# Residue replacements in a 64-residue minibinder against phosphoheptose isomerase

The target is phosphoheptose isomerase from Flavobacteriaceae.

Target sequence: MISENLKEHIQVIEQTISKYEDDINFIASKCIKRLEAGGKIIIFGNGGSAADAQHMAAELVGSFSDKKRPALAAIALTTDTSTLTSISNDYSYDEVFSRQLEAFASEKDVVIGISTSGKSKNVINALQLGKERKSFVVGLSGNDGGQMNAVCDKNIIVCSNHTSRIQETHIFIEHSICDILDKHFLK

Starting binder sequence, the first reference: VSEYARRLFEELKAAAENGGSKAELDALADKLDDEHLEKVKSGEATEEDEAFFDEFADFYRKYQ

Here is the predicted structure of the unmutated complex.
Amino acid sequence: MISENLKEHIQVIEQTISKYEDDINFIASKCIKRLEAGGKIIIFGNGGSAADAQHMAAELVGSFSDKKRPALAAIALTTDTSTLTSISNDYSYDEVFSRQLEAFASEKDVVIGISTSGKSKNVINALQLGKERKSFVVGLSGNDGGQMNAVCDKNIIVCSNHTSRIQETHIFIEHSICDILDKHFLK
Amino acid sequence: VSEYARRLFEELKAAAENGGSKAELDALADKLDDEHLEKVKSGEATEEDEAFFDEFADFYRKYQ
């Protein structure tokens, strides 16, 4: 049971990184260039992926591995319950992230949408708006990548159908990006 | 739109048509994105610039 999950965890991460390591490096490079241009990293997702979004934002604004690194501009769209409830009540749950991006997104930004299915409508709507605002648009997905394939500049499709394995791999990728940014921004 | 950016986009299209590697396509796209970001940073991006870079972005997404 646990041992089987461990074997699958290792296999899924190895397979995904073997396929996407160059794309992960490319995404990190875009994050660096956008941050240096005065932009920010905007992150969102549902459920466990909402936790991932604010986890990654905390690693960038706070610190990941070294306190001497300057704070890096990042925000998760998953944490302001007044904003989430206002948009859901007055518009729809499908708009909870896109309405926030309407206020925040620019060409200087990186937009990261997280959806294990690749089909979450509120994530797709927000990624589409990021594209329209000319941000660099990143997907973290799974399964077959879903509708995220059509809107992202890069979509990392975790090689699994199992939500738990997908989310484990997403946080590994997010930490890998944080590591790359730390190495670049340490003085 | 600079002549350099136009040449890069023609190179990207040619590389895609001739079966260029993902690494080659990504390298050309990276240079084009740098040109766009520089125009945004300077505040000098025109409507023509933005239309050009939209066309590039749509092309690039087709080949990822």
């Amino acid at each position: 049971m646990i041992s089987e999950n461990l074997k699958e965890h290792i296999q899924v991460i190895e397979q995904t990184i073997s396929k996407y390591e160059d794309d992960i490096n490319f995404i990190a490079s875009k994050c660096i260039k956008r941050l240096e241009a005065g932009g920010k990293i905007i992150i969102f997702g549902n459920g466990g992926s909402a936790a991932d979004a604010q986890h990654m934002a905390a690693e960038l604004v706070g610190s990941f591995s070294d306190k001497k690194r300057p704070a890096l501009a990042a925000i998760a769209l998953t944490t302001d319950t007044s904003t989430l409830t206002s948009i859901s009540n007055d518009y729809s749950y499908d708009e909870v992230f896109s309405r926030q991006l309407e206020a925040f997104a620019s060409e200087k930004d990186v937009v990261i949408g997280i959806s294990t299915s690749g089909k979450s409508k509120n994530v797709i709507n927000a990624l589409q708006l990021g594209k329209e605002r000319k941000s660099f648009v990143v997907g973290l997905s799974g399964n077959d990548g879903g509708q995220m394939n059509a809107v992202c500049d890069k979509n990392i499709i975790v090689c699994s159908n199992h939500t738990s394995r997908i989310q484990e791999t997403h946080i590994f990728i997010e930490h890998s990006i944080c590591d790359i940014l730390d190495k670049h921004f340490l003085k | 739109v600079s002549e350099y950016a136009r040449r890069l986009f023609e190179e990207l299209k040619a590389a895609a048509e001739n079966g260029g590697s993902k690494a080659e396509l990504d390298a050309l796209a990276d240079k084009l994105d740098d040109e766009h970001l520089e125009k945004v940073k300077s505040g000098e991006a025109t409507e023509e610039d933005e239309a050009f870079f939209d066309e590039f972005a749509d092309f690039y997404r087709k080949y990822q």

Every structure and every change in binding described here comes from a computational model that scores predicted interfaces; nothing has been measured.

## 1. Lys22His, Leu37Phe, Lys41Phe and Gln64Pro

Three of these replacements fall on the binder's second helix and one in its C-terminal loop. In the reference, Lys22 forms a salt bridge with the target's Asp23, although the target's Lys154 lies close by with like charge. Leu37 rests against the target's Lys33, Arg34 and Ala37, and Lys41 covers Ala37. Gln64 makes only faint contact with the target's Cys152, Asp153 and Lys154.

Together, the four replacements seem to diminish predicted affinity, and the reference stays. The model cannot place the variant's interface reliably, so no new contacts can be read. Losing the Lys22 charge may contribute, but the four effects cannot be separated.

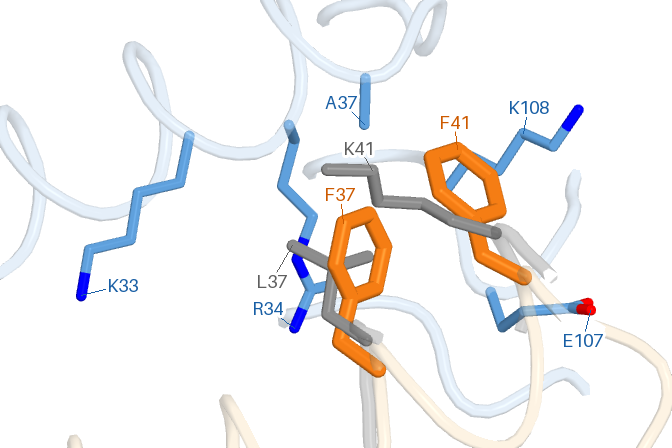
Close-up of Leu37Phe and Lys41Phe, with the old side chains in gray, the new ones in orange and the target's residues, including Lys33, Arg34 and Ala37, in blue. Here and below, any dashes link polar atoms that lie close in one sampled model; only those that persist from model to model count as bonds in the text.

## 2. Asp34Glu, Leu37Phe, Tyr60Met and Arg61Lys

Asp34, on helix 2, contacts the target's Lys33 and forms a salt bridge with it, beside Leu37 and its contacts with Lys33, Arg34 and Ala37. On helix 3, Tyr60 hydrogen-bonds to the target's Lys154. Arg61 pairs with the target's Asp153 and touches Lys131 and Cys152, with Lys131 an unfavorable like charge.

It seems that this variant binds the target less strongly than the reference, as far as the model can tell, and the reference is kept. Its interface is again not placed with confidence. Two of the replacements preserve charge, so loss of charge alone is an unlikely explanation; the contacts do not show which change matters.

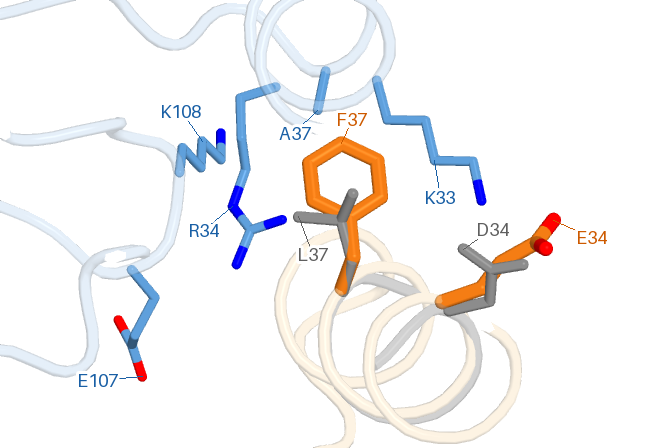
Close-up of Leu37Phe and Asp34Glu, with the variant laid onto the earlier design's pose, near the target's Lys33, Arg34 and Ala37.

## 3. Asp26Thr

Asp26 sits on helix 2, where it forms a salt bridge with the target's Lys154 and lies against the target's Phe26. The target's Asp23 is also near, an unfavorable like charge.

With Asp26Thr, the binder likely ranks below the reference in predicted binding, and the reference is unchanged. The model offers no dependable position for Thr26. A plausible reason is that threonine, being uncharged, cannot replace the salt bridge to Lys154.

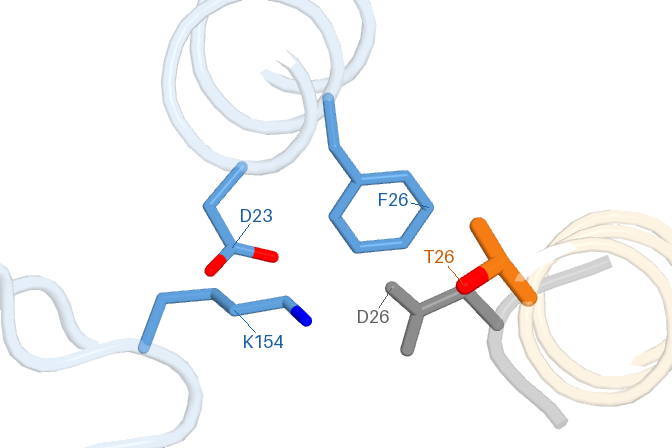
Close-up of Asp26Thr near the target's Asp23, Phe26 and Lys154.

## 4. Lys41His

Lys41 lies toward the end of helix 2, where its side chain covers the target's Ala37.

Set against the reference, the Lys41His variant is predicted to bind more weakly, so it is not carried forward. The new histidine has no reliable placement. The single contact with Ala37 is too little to explain the result.

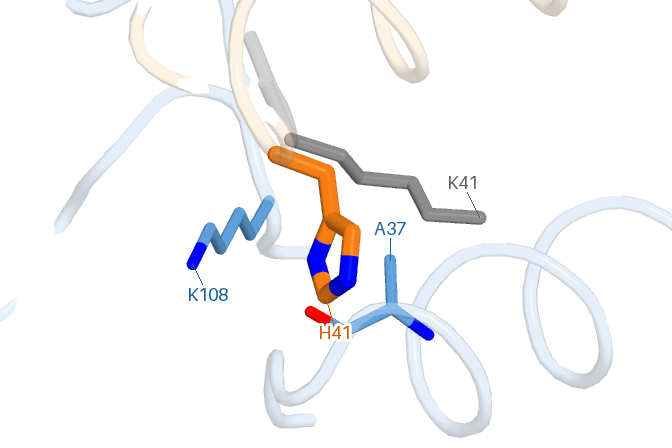
Close-up of Lys41His near the target's Ala37 and Lys108.

## 5. Glu50Leu

Glu50, on helix 3, touches the target's Lys134 but also sits near the target's Glu107, which carries the same charge.

With Glu50Leu, the binder may well bind the target just as before, according to the model, and the reference stays in place. Leu50 only grazes Lys134, and elsewhere Leu37 loses its contact with the target's Lys33. Relief from the repulsion by Glu107 may offset these small losses.

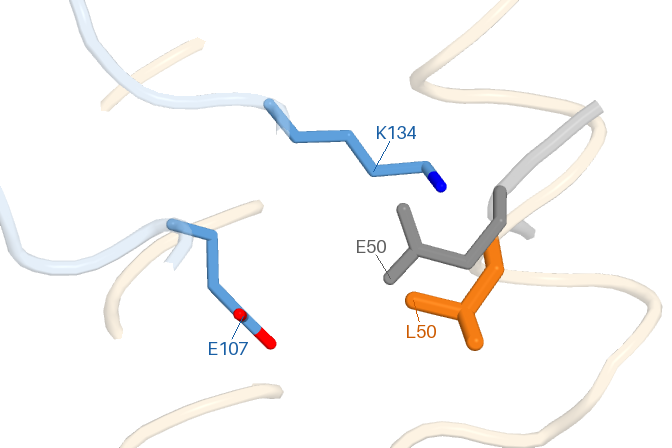
Close-up of Glu50Leu near the target's Glu107 and Lys134.

## 6. His36Phe

His36 is on helix 2, one residue before Leu37, and lies against the target's Lys134.

His36Phe in the binder is expected to raise affinity for the target, and by a large margin, so this variant becomes the new reference. Phe36 keeps the contact with Lys134 and adds one with the target's Glu107, while the binder's Phe53 now also meets Lys134. The larger nonpolar ring probably covers more of the aliphatic parts of these two side chains.

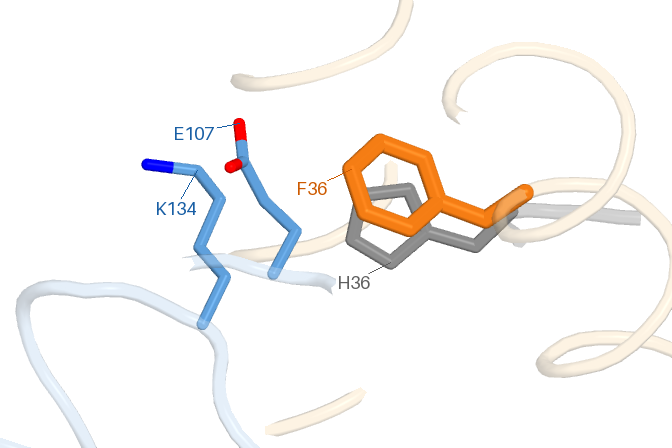
Close-up of His36Phe near the target's Glu107 and Lys134.

## 7. Glu38Ala

Glu38 is on helix 2 and has no lasting contact with the target.

Glu38Ala seems to diminish affinity in the model, and the reference with Phe36 is retained. Ala38 has no lasting contact either, so the interface does not account for the loss.

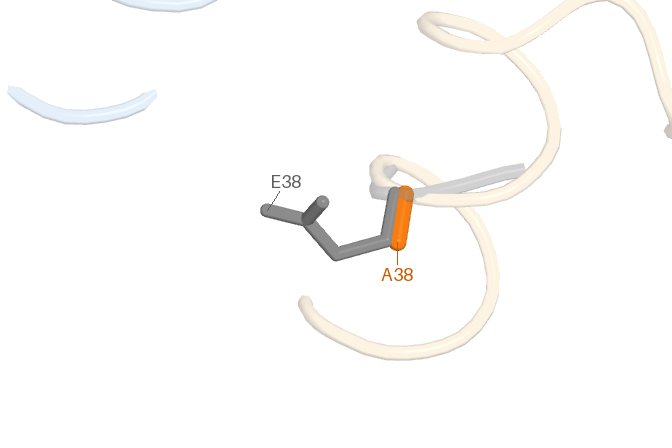
Close-up of Glu38Ala, with no target residue close enough to be drawn.

## 8. Ala57Arg

Ala57 is on helix 3, without a stable contact to the target.

It seems that the Ala57Arg variant binds the target more strongly than the reference, by the model's estimate, and it becomes the new reference. The side chain of Arg57 forms a salt bridge with the target's Asp153 and a hydrogen bond to the backbone of Ser135, despite the like charge of the target's Arg34 nearby. In exchange, Asp34 loses its packing against Lys33, and Phe53 its contact with Lys134. The new charge pair and hydrogen bond plausibly outweigh those losses.

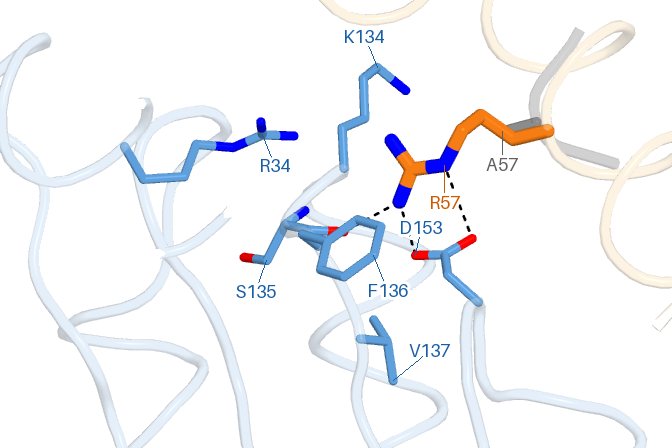
Close-up of Ala57Arg near the target's Arg34, Ser135 and Asp153.

## 9. Arg57Ile

The same position is replaced again. Arg57 now holds the salt bridge to the target's Asp153 and the hydrogen bond to the backbone of Ser135, with Arg34 close by.

With Arg57Ile, the binder likely ranks far below the reference in predicted binding, and Arg57 is kept. Ile57 still touches Asp153 but can neither pair with its charge nor hydrogen-bond through its side chain. Asp34 gains a salt bridge with the target's Lys30 and regains its contact with Lys33, and Glu50 pairs with Lys134, while Arg61 loses Cys152. These gains apparently do not compensate for the lost polar contacts of Arg57.

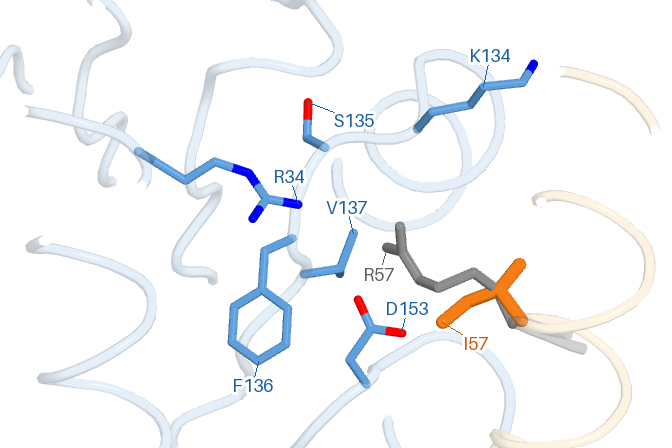
Close-up of Arg57Ile near the target's Arg34, Ser135 and Asp153.

## 10. Leu37Val

In the current reference, Leu37 on helix 2 lies against the target's Lys33 and Arg34.

Compared with the reference, the Leu37Val variant is predicted to bind much more weakly, and it is set aside. Val37 reaches only Arg34, and the neighboring Lys41 loses its contact with the target's Ala37, although Asp34 gains a salt bridge with Lys30. Valine is smaller than leucine and probably leaves part of this surface uncovered.

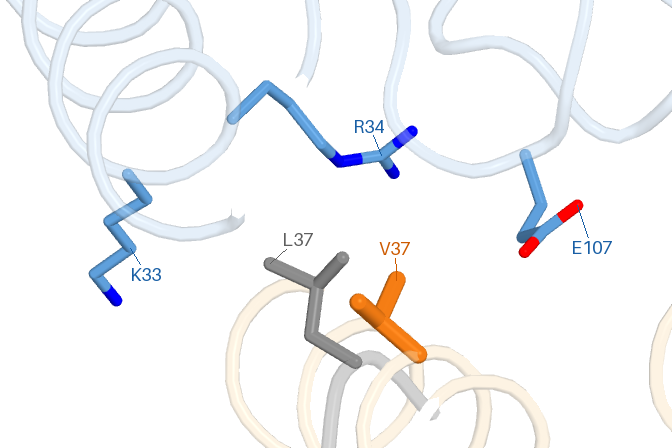
Close-up of Leu37Val near the target's Lys33, Arg34 and Glu107.

## 11. Lys22Trp

Lys22, near the start of helix 2, forms a salt bridge with the target's Asp23, with Lys154 nearby as a like charge.

With Lys22Trp, the binder may well bind the target far less avidly, in the model's view, and the reference does not change. Trp22 makes no lasting contact with the target. Tryptophan has no charge to offer Asp23, which likely accounts for at least part of the loss.

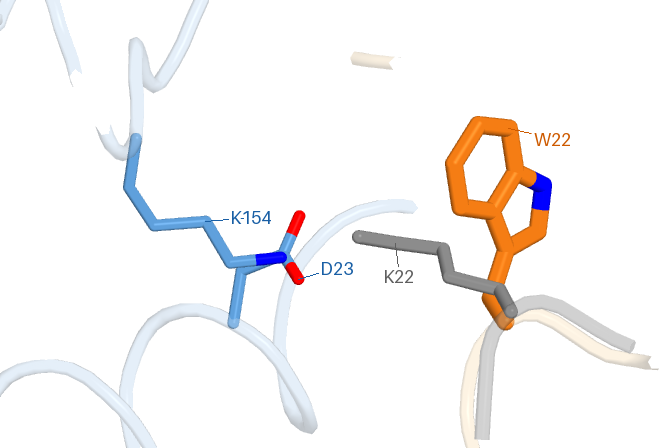
Close-up of Lys22Trp near the target's Asp23 and Lys154.

## 12. Lys41Gln

Lys41, still covering the target's Ala37, is replaced by a neutral polar residue.

Lys41Gln in the binder is expected to leave affinity for the target intact, and the reference keeps its lysine. Gln41 maintains the contact with Ala37, which suggests that a positive charge is not essential here.

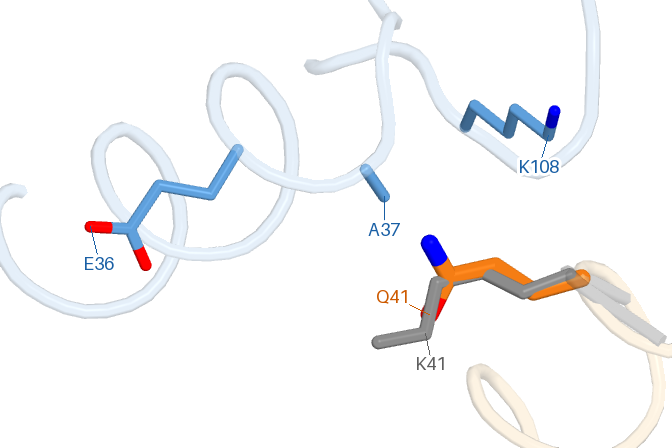
Close-up of Lys41Gln near the target's Glu36, Ala37 and Lys108.

## 13. Tyr60Trp

Tyr60, on helix 3, hydrogen-bonds to the target's Lys154.

Tyr60Trp seems to enhance affinity in the model, and the variant becomes the new reference. Trp60 lies against the target's Phe26, Phe136, Asp153 and Lys154, and Asp34 gains a salt bridge with Lys30 and contact with Lys33. The broader aromatic surface, set against two target phenylalanines, probably repays the lost hydrogen bond.

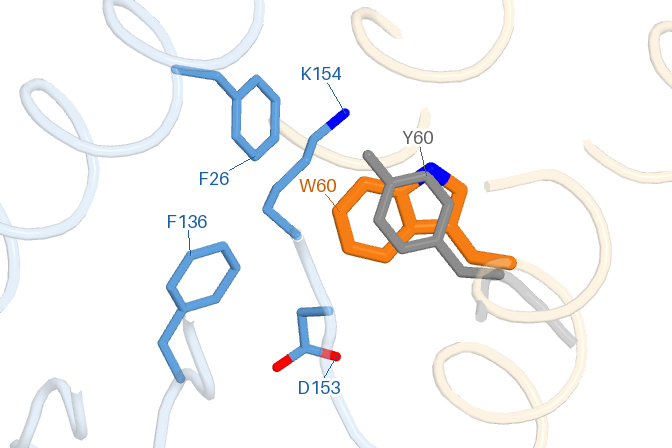
Close-up of Tyr60Trp near the target's Phe26, Phe136, Asp153 and Lys154.

## 14. Glu50Ser

In this reference, the only notable feature of Glu50 on helix 3 is its closeness to the like-charged Glu107 of the target.

It seems that the Glu50Ser variant binds the target about as strongly as the reference, again as a prediction, and the reference stands. Ser50 has slight contact with the target's Lys134. Little is lost and little gained, in keeping with a position at the margin of the interface.

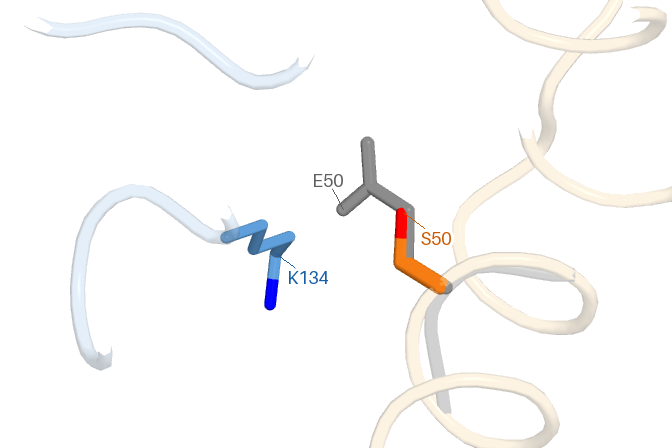
Close-up of Glu50Ser near the target's Lys134.

## 15. Asp33Thr, Leu37Met, Arg57Pro and Arg61Gln

Asp33, on helix 2, forms salt bridges with the target's Lys30 and Arg34, and Leu37 covers Lys33, Arg34 and Ala37. On helix 3, Arg57 pairs with the target's Asp153 and hydrogen-bonds to the backbone of Ser135, while Arg61 also pairs with Asp153 and touches Lys131 and Cys152.

With these four replacements, the binder likely ranks far below the reference in predicted binding, and none is carried forward. The model has no trustworthy placement for the variant. Three charged side chains are lost at once, and proline tends to disrupt helices; either could contribute, but no single replacement can be blamed.

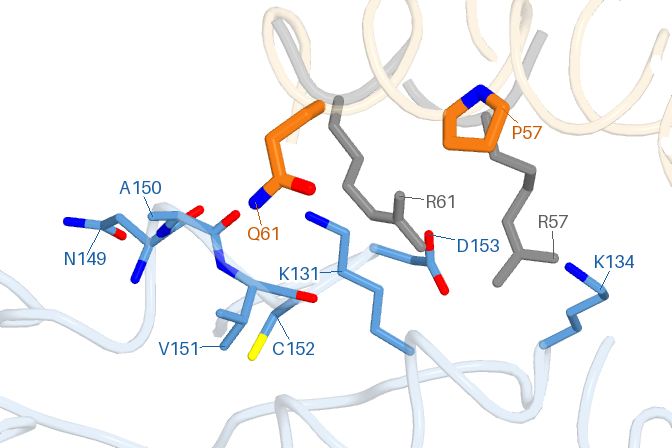
Close-up of Arg61Gln and Arg57Pro, with the variant laid onto the earlier design's pose, near the target's Lys131, Ser135 and Asp153.

## 16. Ala23Lys, Val40Ala, Glu50Ser and Phe53Tyr

On helix 2, Ala23 has no lasting contact, and Val40 lies against the target's Glu107 and Lys108. On helix 3, Glu50 sits near the like-charged Glu107, and Phe53 has no stable contact in this reference.

Weighed against the reference, the variant with all four replacements is predicted to bind more tightly, and it becomes the new reference. Lys23 comes only marginally near the target's Asp22, Ala40 keeps Glu107 but not Lys108, and Ser50 grazes Lys134. Tyr53 hydrogen-bonds to the target's Arg34 and covers Lys134. Elsewhere, Asp54 gains contact with Lys134, Asp58 a salt bridge with Lys131, and Arg57 a hydrogen bond to the backbone of Lys131; Arg57 is no longer crowded by Arg34, and Trp60 loses Asp153. Glu50Ser alone changes little, so the gain probably depends on the other replacements, whose shares remain unresolved.

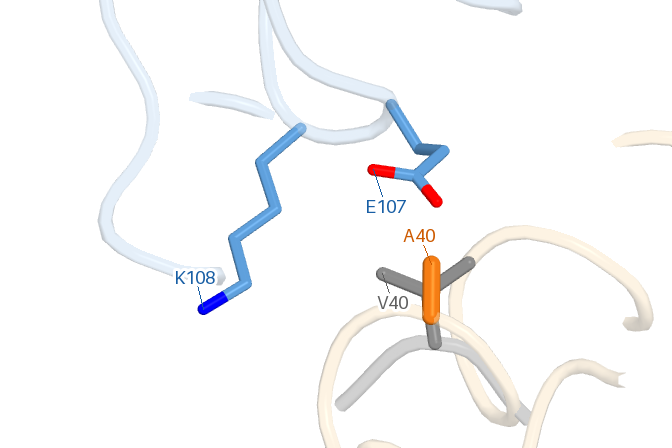
Close-up of Val40Ala near the target's Glu107 and Lys108.

## 17. Asp54Arg

Asp54, on helix 3, contacts the target's Lys134 and forms a salt bridge with it.

With Asp54Arg, the binder may well bind the target far less avidly, as modelled, and the reference is unchanged. Arg54 has no reliable placement. The replacement reverses the charge facing Lys134, so repulsion in place of attraction is the likely reason.

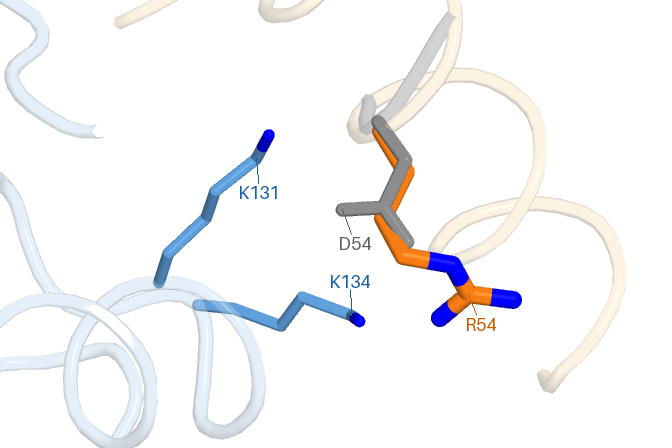
Close-up of Asp54Arg, with the variant laid onto the earlier design's pose, near the target's Lys131 and Lys134.

## Best design

The best design overall is the variant from section 16. It differs from the starting binder by Ala23Lys, His36Phe, Val40Ala, Glu50Ser, Phe53Tyr, Ala57Arg and Tyr60Trp, and it is predicted to bind far better than that start.

Final binder sequence: VSEYARRLFEELKAAAENGGSKKELDALADKLDDEFLEKAKSGEATEEDSAFYDEFRDFWRKYQ

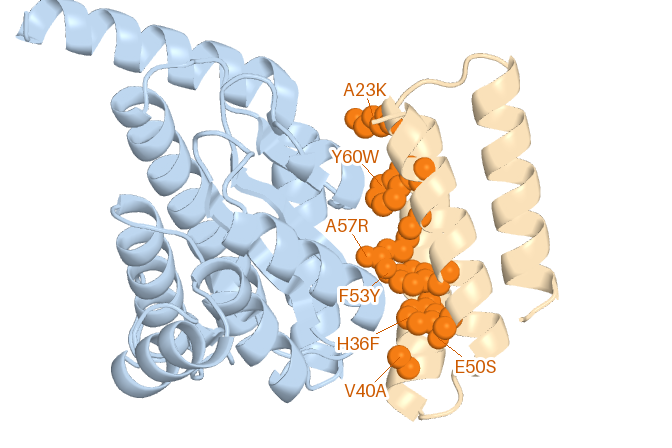
The whole final complex, with the target in pale blue, the binder in pale orange and the side chains that differ from the start as orange spheres.

## What this target wants from a binder

The predictions favor a binder whose second helix presents acids to the target's basic patch. Asp26, Asp30, Asp33 and Asp34 together meet Lys30, Lys33, Arg34 and Lys154. Only Asp26 is tested alone, and losing its charge is predicted to hurt; Asp33 and Asp34 change only in groups, and Asp30 never does. Asp54 on helix 3 likewise suits Lys134, where a positive side chain is best avoided.

Positive side chains are favored where the target is acidic: Lys22 beside Asp23, and Arg57 beside Asp153. At position 57, both alanine and isoleucine are predicted to be inferior to arginine. Arg61 may also help, but it is replaced only alongside other residues.

Nonpolar bulk matters at three places. Position 36 favors phenylalanine over histidine, against Glu107 and Lys134. Position 37 favors leucine over the smaller valine, while phenylalanine and methionine there are tried only in groups. Position 60 favors tryptophan over tyrosine, near Phe26 and Phe136.

Other positions are more permissive or less clear. Position 50 tolerates leucine or serine, and position 41 accepts glutamine but not histidine, for reasons the contacts leave open. Glu38 is better kept than changed to alanine, although it touches nothing on the target. Tyr53 gains useful-looking contacts, but its own contribution is not isolated.